# Nanobody substitutions against SsrA-binding protein

The target is SsrA-binding protein: MSIIQNRKAFHDYFIEEKLEAGLVLEGWEVKAIRAGRVQLKESYVDWKNGAFWLIGCHITPLQSASTHVKPDPVRPRKLLMSQAEINRFIGKVERAGYTMMALDLHYTKGNVKAEVGLAKGKKLHDKRDTEKDREWQREKQRVMKNQRGAA

The starting nanobody, numbered sequentially rather than by an antibody scheme: AVQLQASGGGFVQPGGSLRLSCAASGFTSDIRAMGWFRQAPGKEREFVSAIALSGGSTYYADSVKGRFTISRDNSKNTVYLQMNSLRAEDTATYYCAAGSLLANFEEHQVHYWGQGTQVTVSS

The two are predicted to dock like this:
Amino acid sequence: MSIIQNRKAFHDYFIEEKLEAGLVLEGWEVKAIRAGRVQLKESYVDWKNGAFWLIGCHITPLQSASTHVKPDPVRPRKLLMSQAEINRFIGKVERAGYTMMALDLHYTKGNVKAEVGLAKGKKLHDKRDTEKDREWQREKQRVMKNQRGAA
Amino acid sequence: AVQLQASGGGFVQPGGSLRLSCAASGFTSDIRAMGWFRQAPGKEREFVSAIALSGGSTYYADSVKGRFTISRDNSKNTVYLQMNSLRAEDTATYYCAAGSLLANFEEHQVHYWGQGTQVTVSS
């Protein structure tokens, strides 16, 4: 069941591959998401401490100003992926020039999950990237600028 | 903590060459790429070039493609930017950057910045 879609991702990018990832959430975040108090629009995915993280996903707490815990609406949230999935996505980002994006949040068997995608830009990168895309394909087989001693 | 030491900037005439160096220490598993950004006065900082530390894939902004070459010393955590055929519009402060995934030209992927080194191209 869908919670929220990242419409900007589908507007601005070609999505080449997707996978479902878990998301490490605090109890207050789960409640806020169930109440629809989540925004994905300005989020991005980063690699840190051996994992992918959802950064900039805004979750507004349900609790009033009287809460004793000061929840951070934009705290980084860890994406739960298998090591094989991590290795595959890292390889494509580093070798083929994809970026990673959170495409949606949804429920799977009552748990909040994220769909994470490998993407290439439609306009900014495609217009300027025709030459870069050819270079990336050439570089998959060898170091860029195949100079003696360059690598 | 990661430390980035950039060097190699200077004055050069149009058509000339310079080679920037960035030595890194204290790398963690978070760091998967190194590269260069630049900022001209009154402009936003822009991506120049990056190299992935695994596999060695390289990336260039269109404005420098064919003129600049990024490379890495296999025995050291040092990256180089060979800048050939320099033009007046290449005048900027150049910043070494290290981060997670620099292939998409995004500053938010930069975890560590070096101090800038000035490149000035003028007749």

All structures and outcomes here are computed predictions, and none has been checked by experiment.

## Round 1: G99->S

G99->S, in the nanobody's CDR3, scores below the starting design, which stays as the parent, the running best on which each round builds. G99 has no persistent contact with the target, and the serine variant cannot be placed reliably, so contacts do not explain the drop. The loop may need glycine's small size or backbone freedom here.

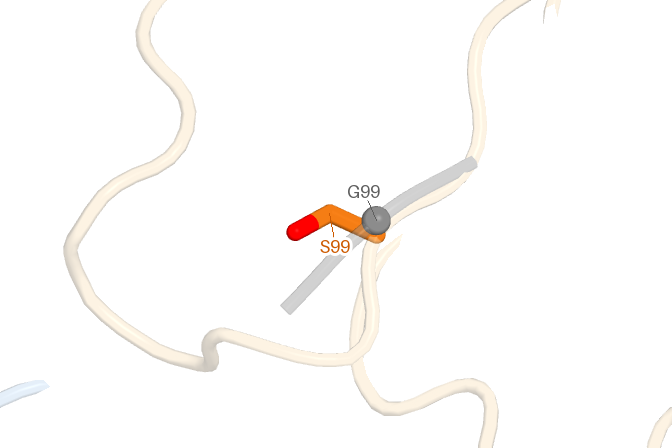
G99->S laid onto the parent's pose, with the old side chain gray and the new one orange; target residues, blue elsewhere, are too distant to be drawn. Here and below, any dashes link polar atoms that lie close in one sampled model; the discussion ignores those that don't recur across predictions.

## Round 2: G55->A

With G55->A in CDR2, the modelled interaction gets stronger, and the variant becomes the parent. The glycine makes no lasting contact, whereas the alanine, in a shifted pose, rests against target E94 and R95, where a helix gives way to a loop. The added methyl group probably supplies a little packing surface, and it may also stiffen CDR2.

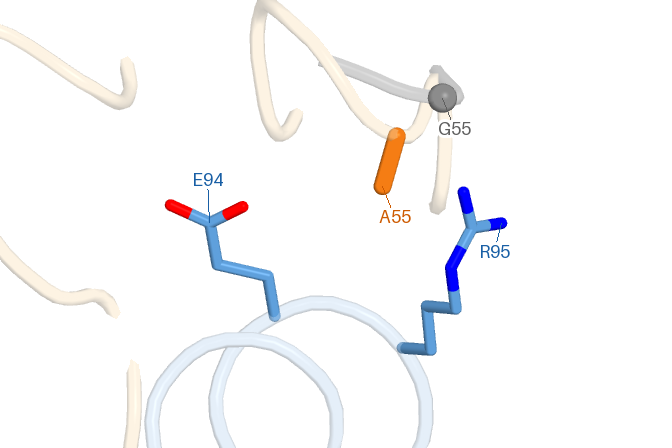
G55->A beside target E94 and R95, with the old binder laid onto the new pose.

## Round 3: S100->L

S100->L in CDR3 gives a far poorer predicted binder and is dropped. The serine hydrogen-bonds to target D46 and lies against W47, both on a strand, while the leucine variant has no dependable pose. Leucine's side chain cannot hydrogen-bond, and its branched, greasy bulk is likely a bad neighbour for the aspartate.

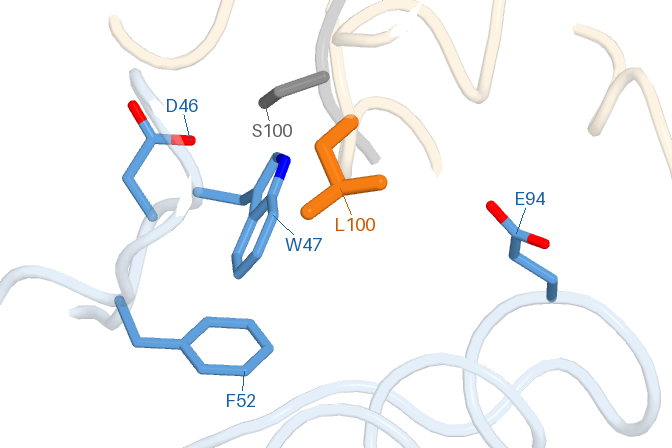
S100->L with target D46, W47, F52 and E94.

## Round 4: S100->H

S100->H, at the same position, scores above the parent and is carried forward. Histidine keeps the packing with target W47 but trades the hydrogen bond to D46 for one to the W47 backbone. As the pose adjusts, binder L101 meets target D46 and F52, and binder N104 hydrogen-bonds to the backbone of target V45. In exchange, binder N104 leaves target T99 and binder H108 leaves target Y44.

Size alone therefore seems not to be leucine's problem. A larger residue apparently fits when it is flat and polar, able both to lie against tryptophan and to bond with the strand.

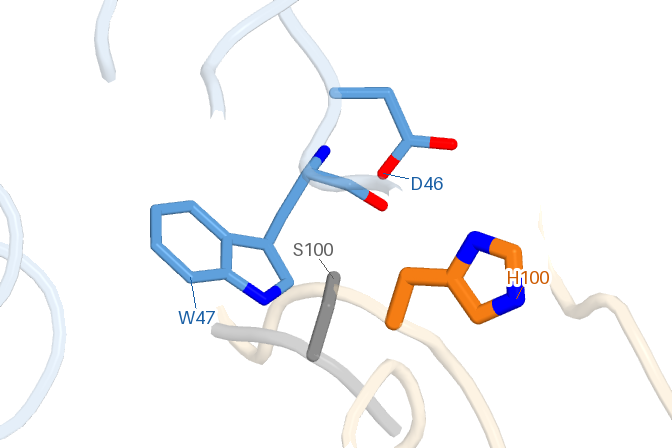
S100->H with target D46 and W47.

## Round 5: E106->H and Q109->R

Together, E106->H and Q109->R in CDR3 make a far better predicted binder, which takes over as the parent. Position 106 has no stable target contact before or after, and both glutamine and arginine at 109 lean on target Y44. The nanobody repositions, giving up the contacts of its A55 with target R95 and its L101 with target F52, along with the hydrogen bond from its Y59 to the target E94 backbone.

These contacts do not account for so large a gain. The pair makes CDR3 more positive, which might suit nearby target E131 and E135, and arginine's flat guanidinium group is generally a good partner for tyrosine. This round cannot apportion the credit.

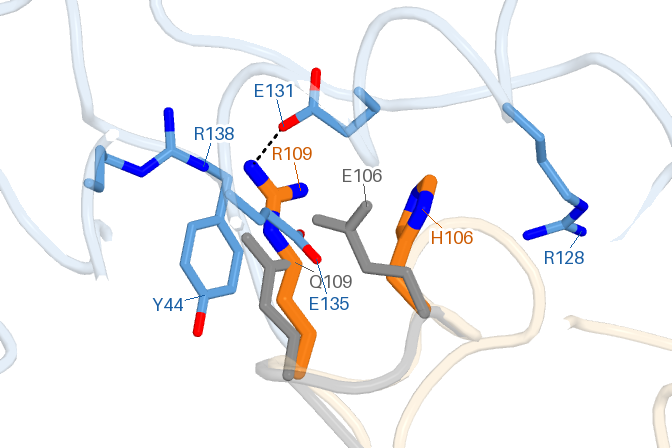
E106->H and Q109->R near target Y44, R128, E131, E135 and R138, with the old binder laid onto the new pose.

## Round 6: D30->P

After D30->P in CDR1, the modelled interaction gets much weaker, so D30 stays. The aspartate sits against target K48 and hydrogen-bonds to the backbone of N49, where a strand runs into a loop. No trustworthy pose emerges with proline, which lacks both a polar side chain and a backbone NH and may also bend CDR1 out of shape.

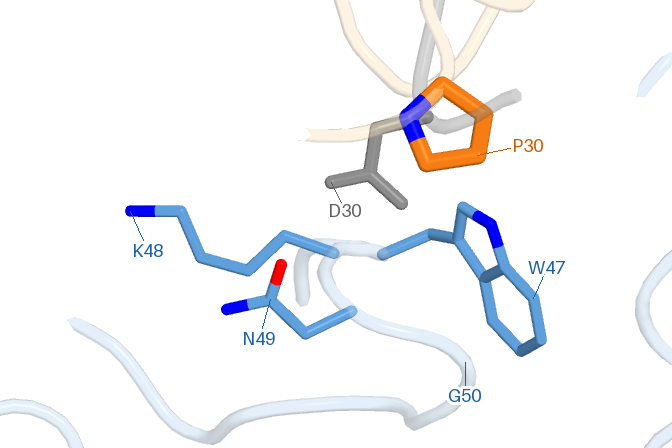
D30->P with target W47, K48, N49 and G50.

## Round 7: H100->S

The reversion H100->S scores far below the parent, and histidine is retained. The pose moves, and serine again touches target W47 and hydrogen-bonds to D46, but the bond to the W47 backbone is gone. This agrees with round 4 and suggests that histidine's ring and its reach to the backbone are worth more than serine's bond to the aspartate.

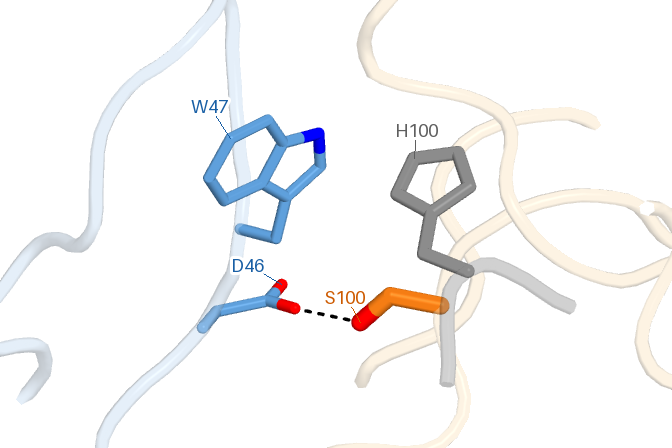
H100->S with target D46 and W47.

## Round 8: L102->P and H106->E

Combining L102->P with H106->E in CDR3 yields a much poorer predicted binder, and neither is kept. L102 only grazes target E94, and in the altered pose the proline only grazes V93 and R128. Position 106 goes from no persistent contact to a faint one with target R128.

Such marginal contacts explain little. Proline could distort the loop next to binder L101, or the restored negative charge could be unfavorable, but the effects cannot be separated.

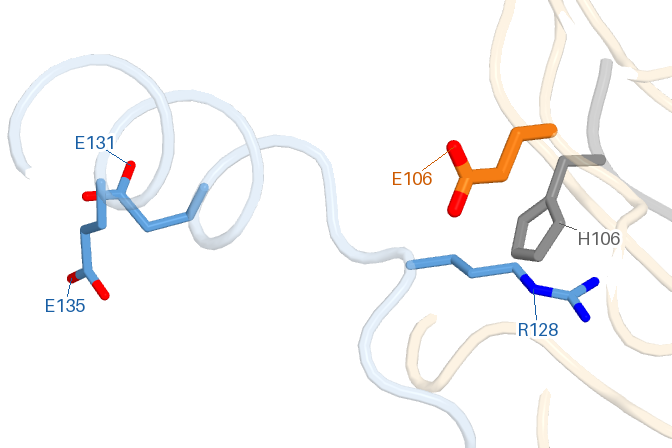
H106->E with target R128, E131 and E135.

## Round 9: Y59->F

Y59->F in CDR2 scores about level with the parent, which keeps its tyrosine. The ring moves from target A96 to G97 as the pose changes, and binder L101 picks up target F52 and V93. The hydroxyl appears dispensable, consistent with Y59 having already lost its hydrogen bond in round 5.

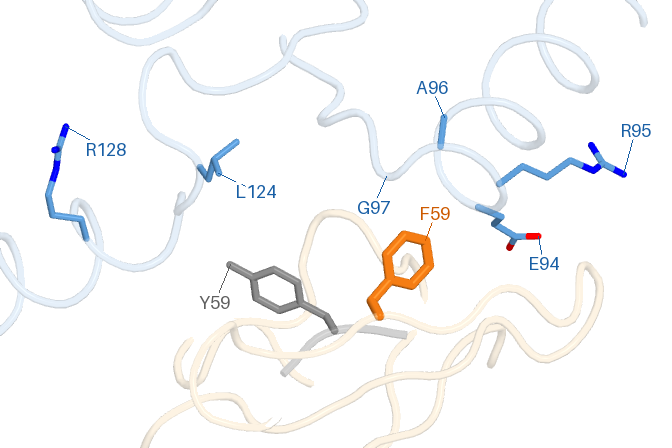
Y59->F with target E94, R95, A96, G97, L124 and R128.

## Round 10: H108->M and R109->Y

The CDR3 pair H108->M and R109->Y makes the modelled interaction far weaker and is set aside. In the parent, H108 lies against target W136, on a helix, and R109 against target Y44. The variant has no reliable placement from which to read new contacts. Losing the ring at 108, the charge at 109, or both could be responsible.

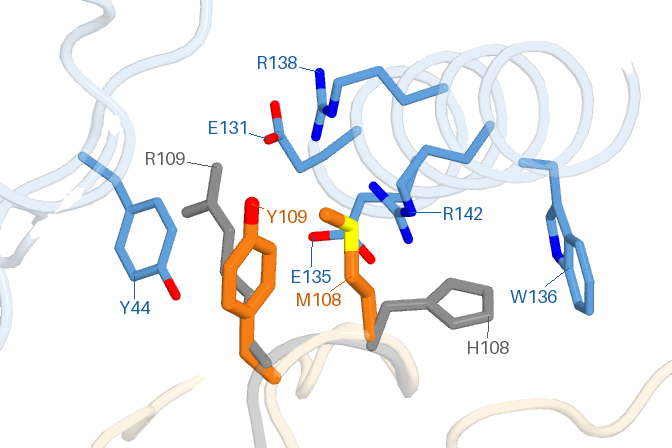
H108->M and R109->Y laid onto the parent's pose, near target residues including Y44, E135, W136 and R138.

## Round 11: R109->M

On its own, R109->M is a far poorer predicted binder, leaving the parent unchanged. Methionine still reaches target Y44, but the nanobody shifts, and its N104 loses both its packing with Y44 and its hydrogen bond to target D46. A long side chain touching the tyrosine is apparently not enough; arginine's charged end may help hold the rest of CDR3 in position.

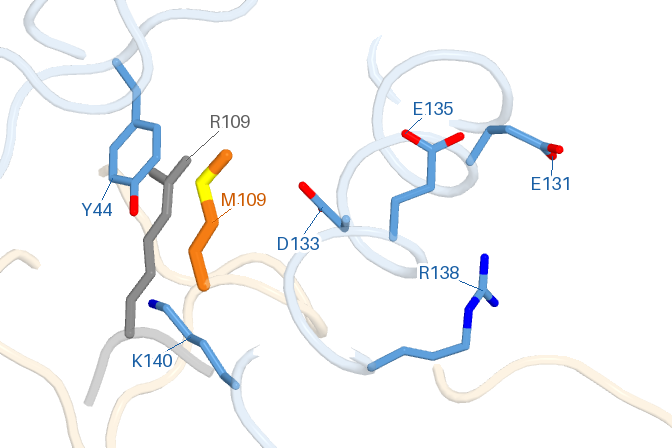
R109->M with target Y44, E131, D133, E135, R138 and K140.

## Round 12: R109->N

R109->N scores far below the parent, so arginine remains. In the rearranged complex, residue 109 leaves target Y44 and hydrogen-bonds through its own backbone to target Q141. Binder H100 gains packing and a hydrogen bond with target D46, without making up the difference. Taken with methionine, this suggests that the position needs arginine's combination of length and positive charge.

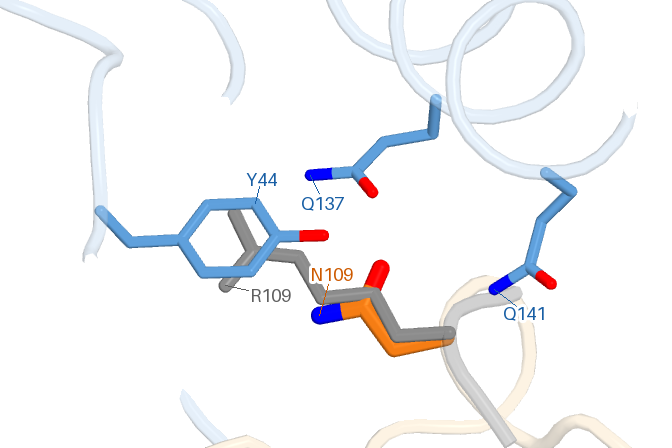
R109->N near target Y44, Q137 and Q141, with the old binder laid onto the new pose.

## Round 13: D30->S and T58->Q

With D30->S in CDR1 and T58->Q in CDR2, the modelled interaction is essentially unchanged, and the parent stands. Serine preserves the contact with target K48 and the hydrogen bond to the N49 backbone, and adds one to the N49 side chain. Neither residue at 58 engages the target steadily, while binder H108 gains a hydrogen bond to target Q137. Unless the substitutions offset each other, a small polar residue seems sufficient at 30, with or without a charge.

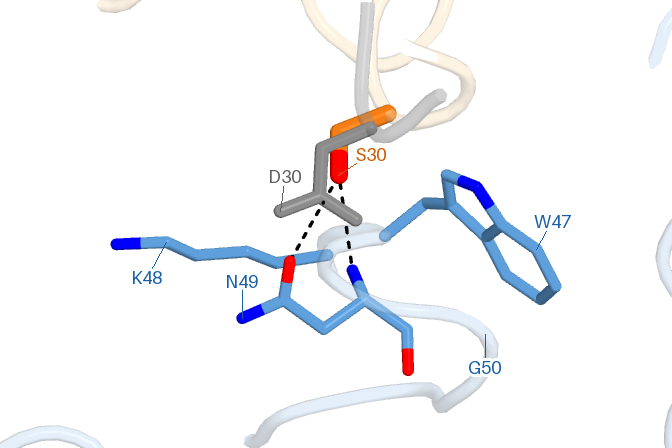
D30->S with target W47, K48, N49 and G50.

## Round 14: A52->S and N104->G

A52->S in CDR2 plus N104->G in CDR3 scores far below the parent and is not taken forward. A52 normally sits against target E94, while N104 contacts target Y44 and hydrogen-bonds to the V45 backbone and to D46. The variant finds no well-defined pose. Removing the asparagine's hold on the strand is a plausible cause, although the serine may also contribute.

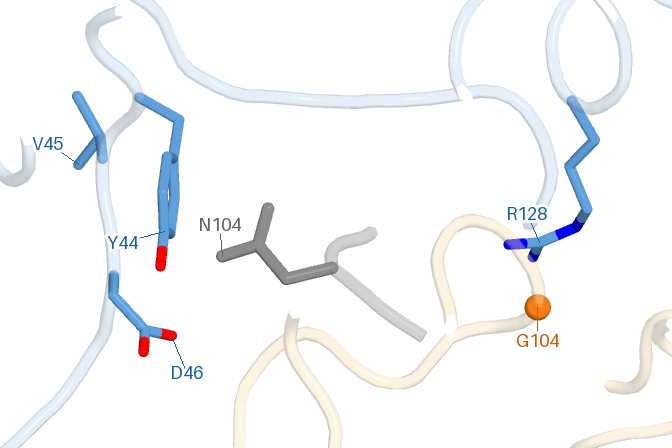
N104->G laid onto the parent's pose, with target Y44, V45, D46 and R128.

## Round 15: S54->D

S54->D in CDR2 is about as good a predicted binder as the parent and is not adopted. Although the pose shifts, serine and aspartate alike merely brush target E94. The position is probably too peripheral for the added charge to matter much.

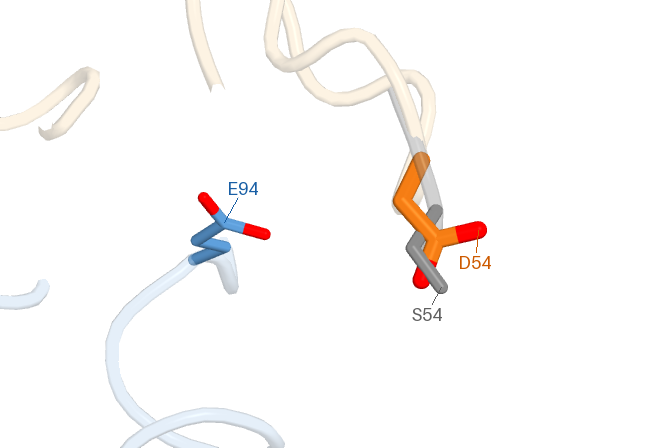
S54->D with target E94.

## What the predictions favor

The best design overall is the parent from round 5, which carries G55->A, S100->H, E106->H and Q109->R. It scores far above the start, and its interface is predicted with confidence.

Its sequence is: AVQLQASGGGFVQPGGSLRLSCAASGFTSDIRAMGWFRQAPGKEREFVSAIALSAGSTYYADSVKGRFTISRDNSKNTVYLQMNSLRAEDTATYYCAAGHLLANFHEHRVHYWGQGTQVTVSS

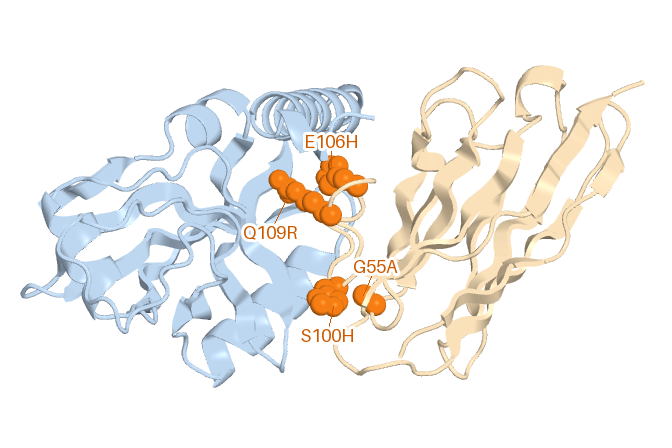
The whole final complex, with the target pale blue, the binder pale orange and the side chains that differ from the start as orange spheres.

The predictions favor a CDR3 that meets the target's Y44 to W47 strand with side chains able both to pack and to make polar contacts. The clearest preferences are histidine at binder position 100, against target W47 and its backbone, and arginine at 109, against target Y44. Binder L101, N104 and H111 complete this patch, and H108 reaches target W136, though none of these is varied alone. The contribution of binder H106 is also unresolved.

A second patch centres on target E94, which forms a salt bridge with binder R32, hydrogen-bonds through its backbone to binder S57, and is flanked by binder A52 and A55. Here alanine is favored over glycine at 55. Elsewhere on the binder, aspartate or serine appears to suit position 30, beside target K48 and N49, while 59 accepts tyrosine or phenylalanine and 54 accepts serine or aspartate.

The predictions argue against proline at binder position 30, serine in place of G99, leucine or serine at 100, and methionine or asparagine at 109. The paired substitutions also suggest caution about putting proline at 102, returning glutamate to 106, or removing the side chain of N104.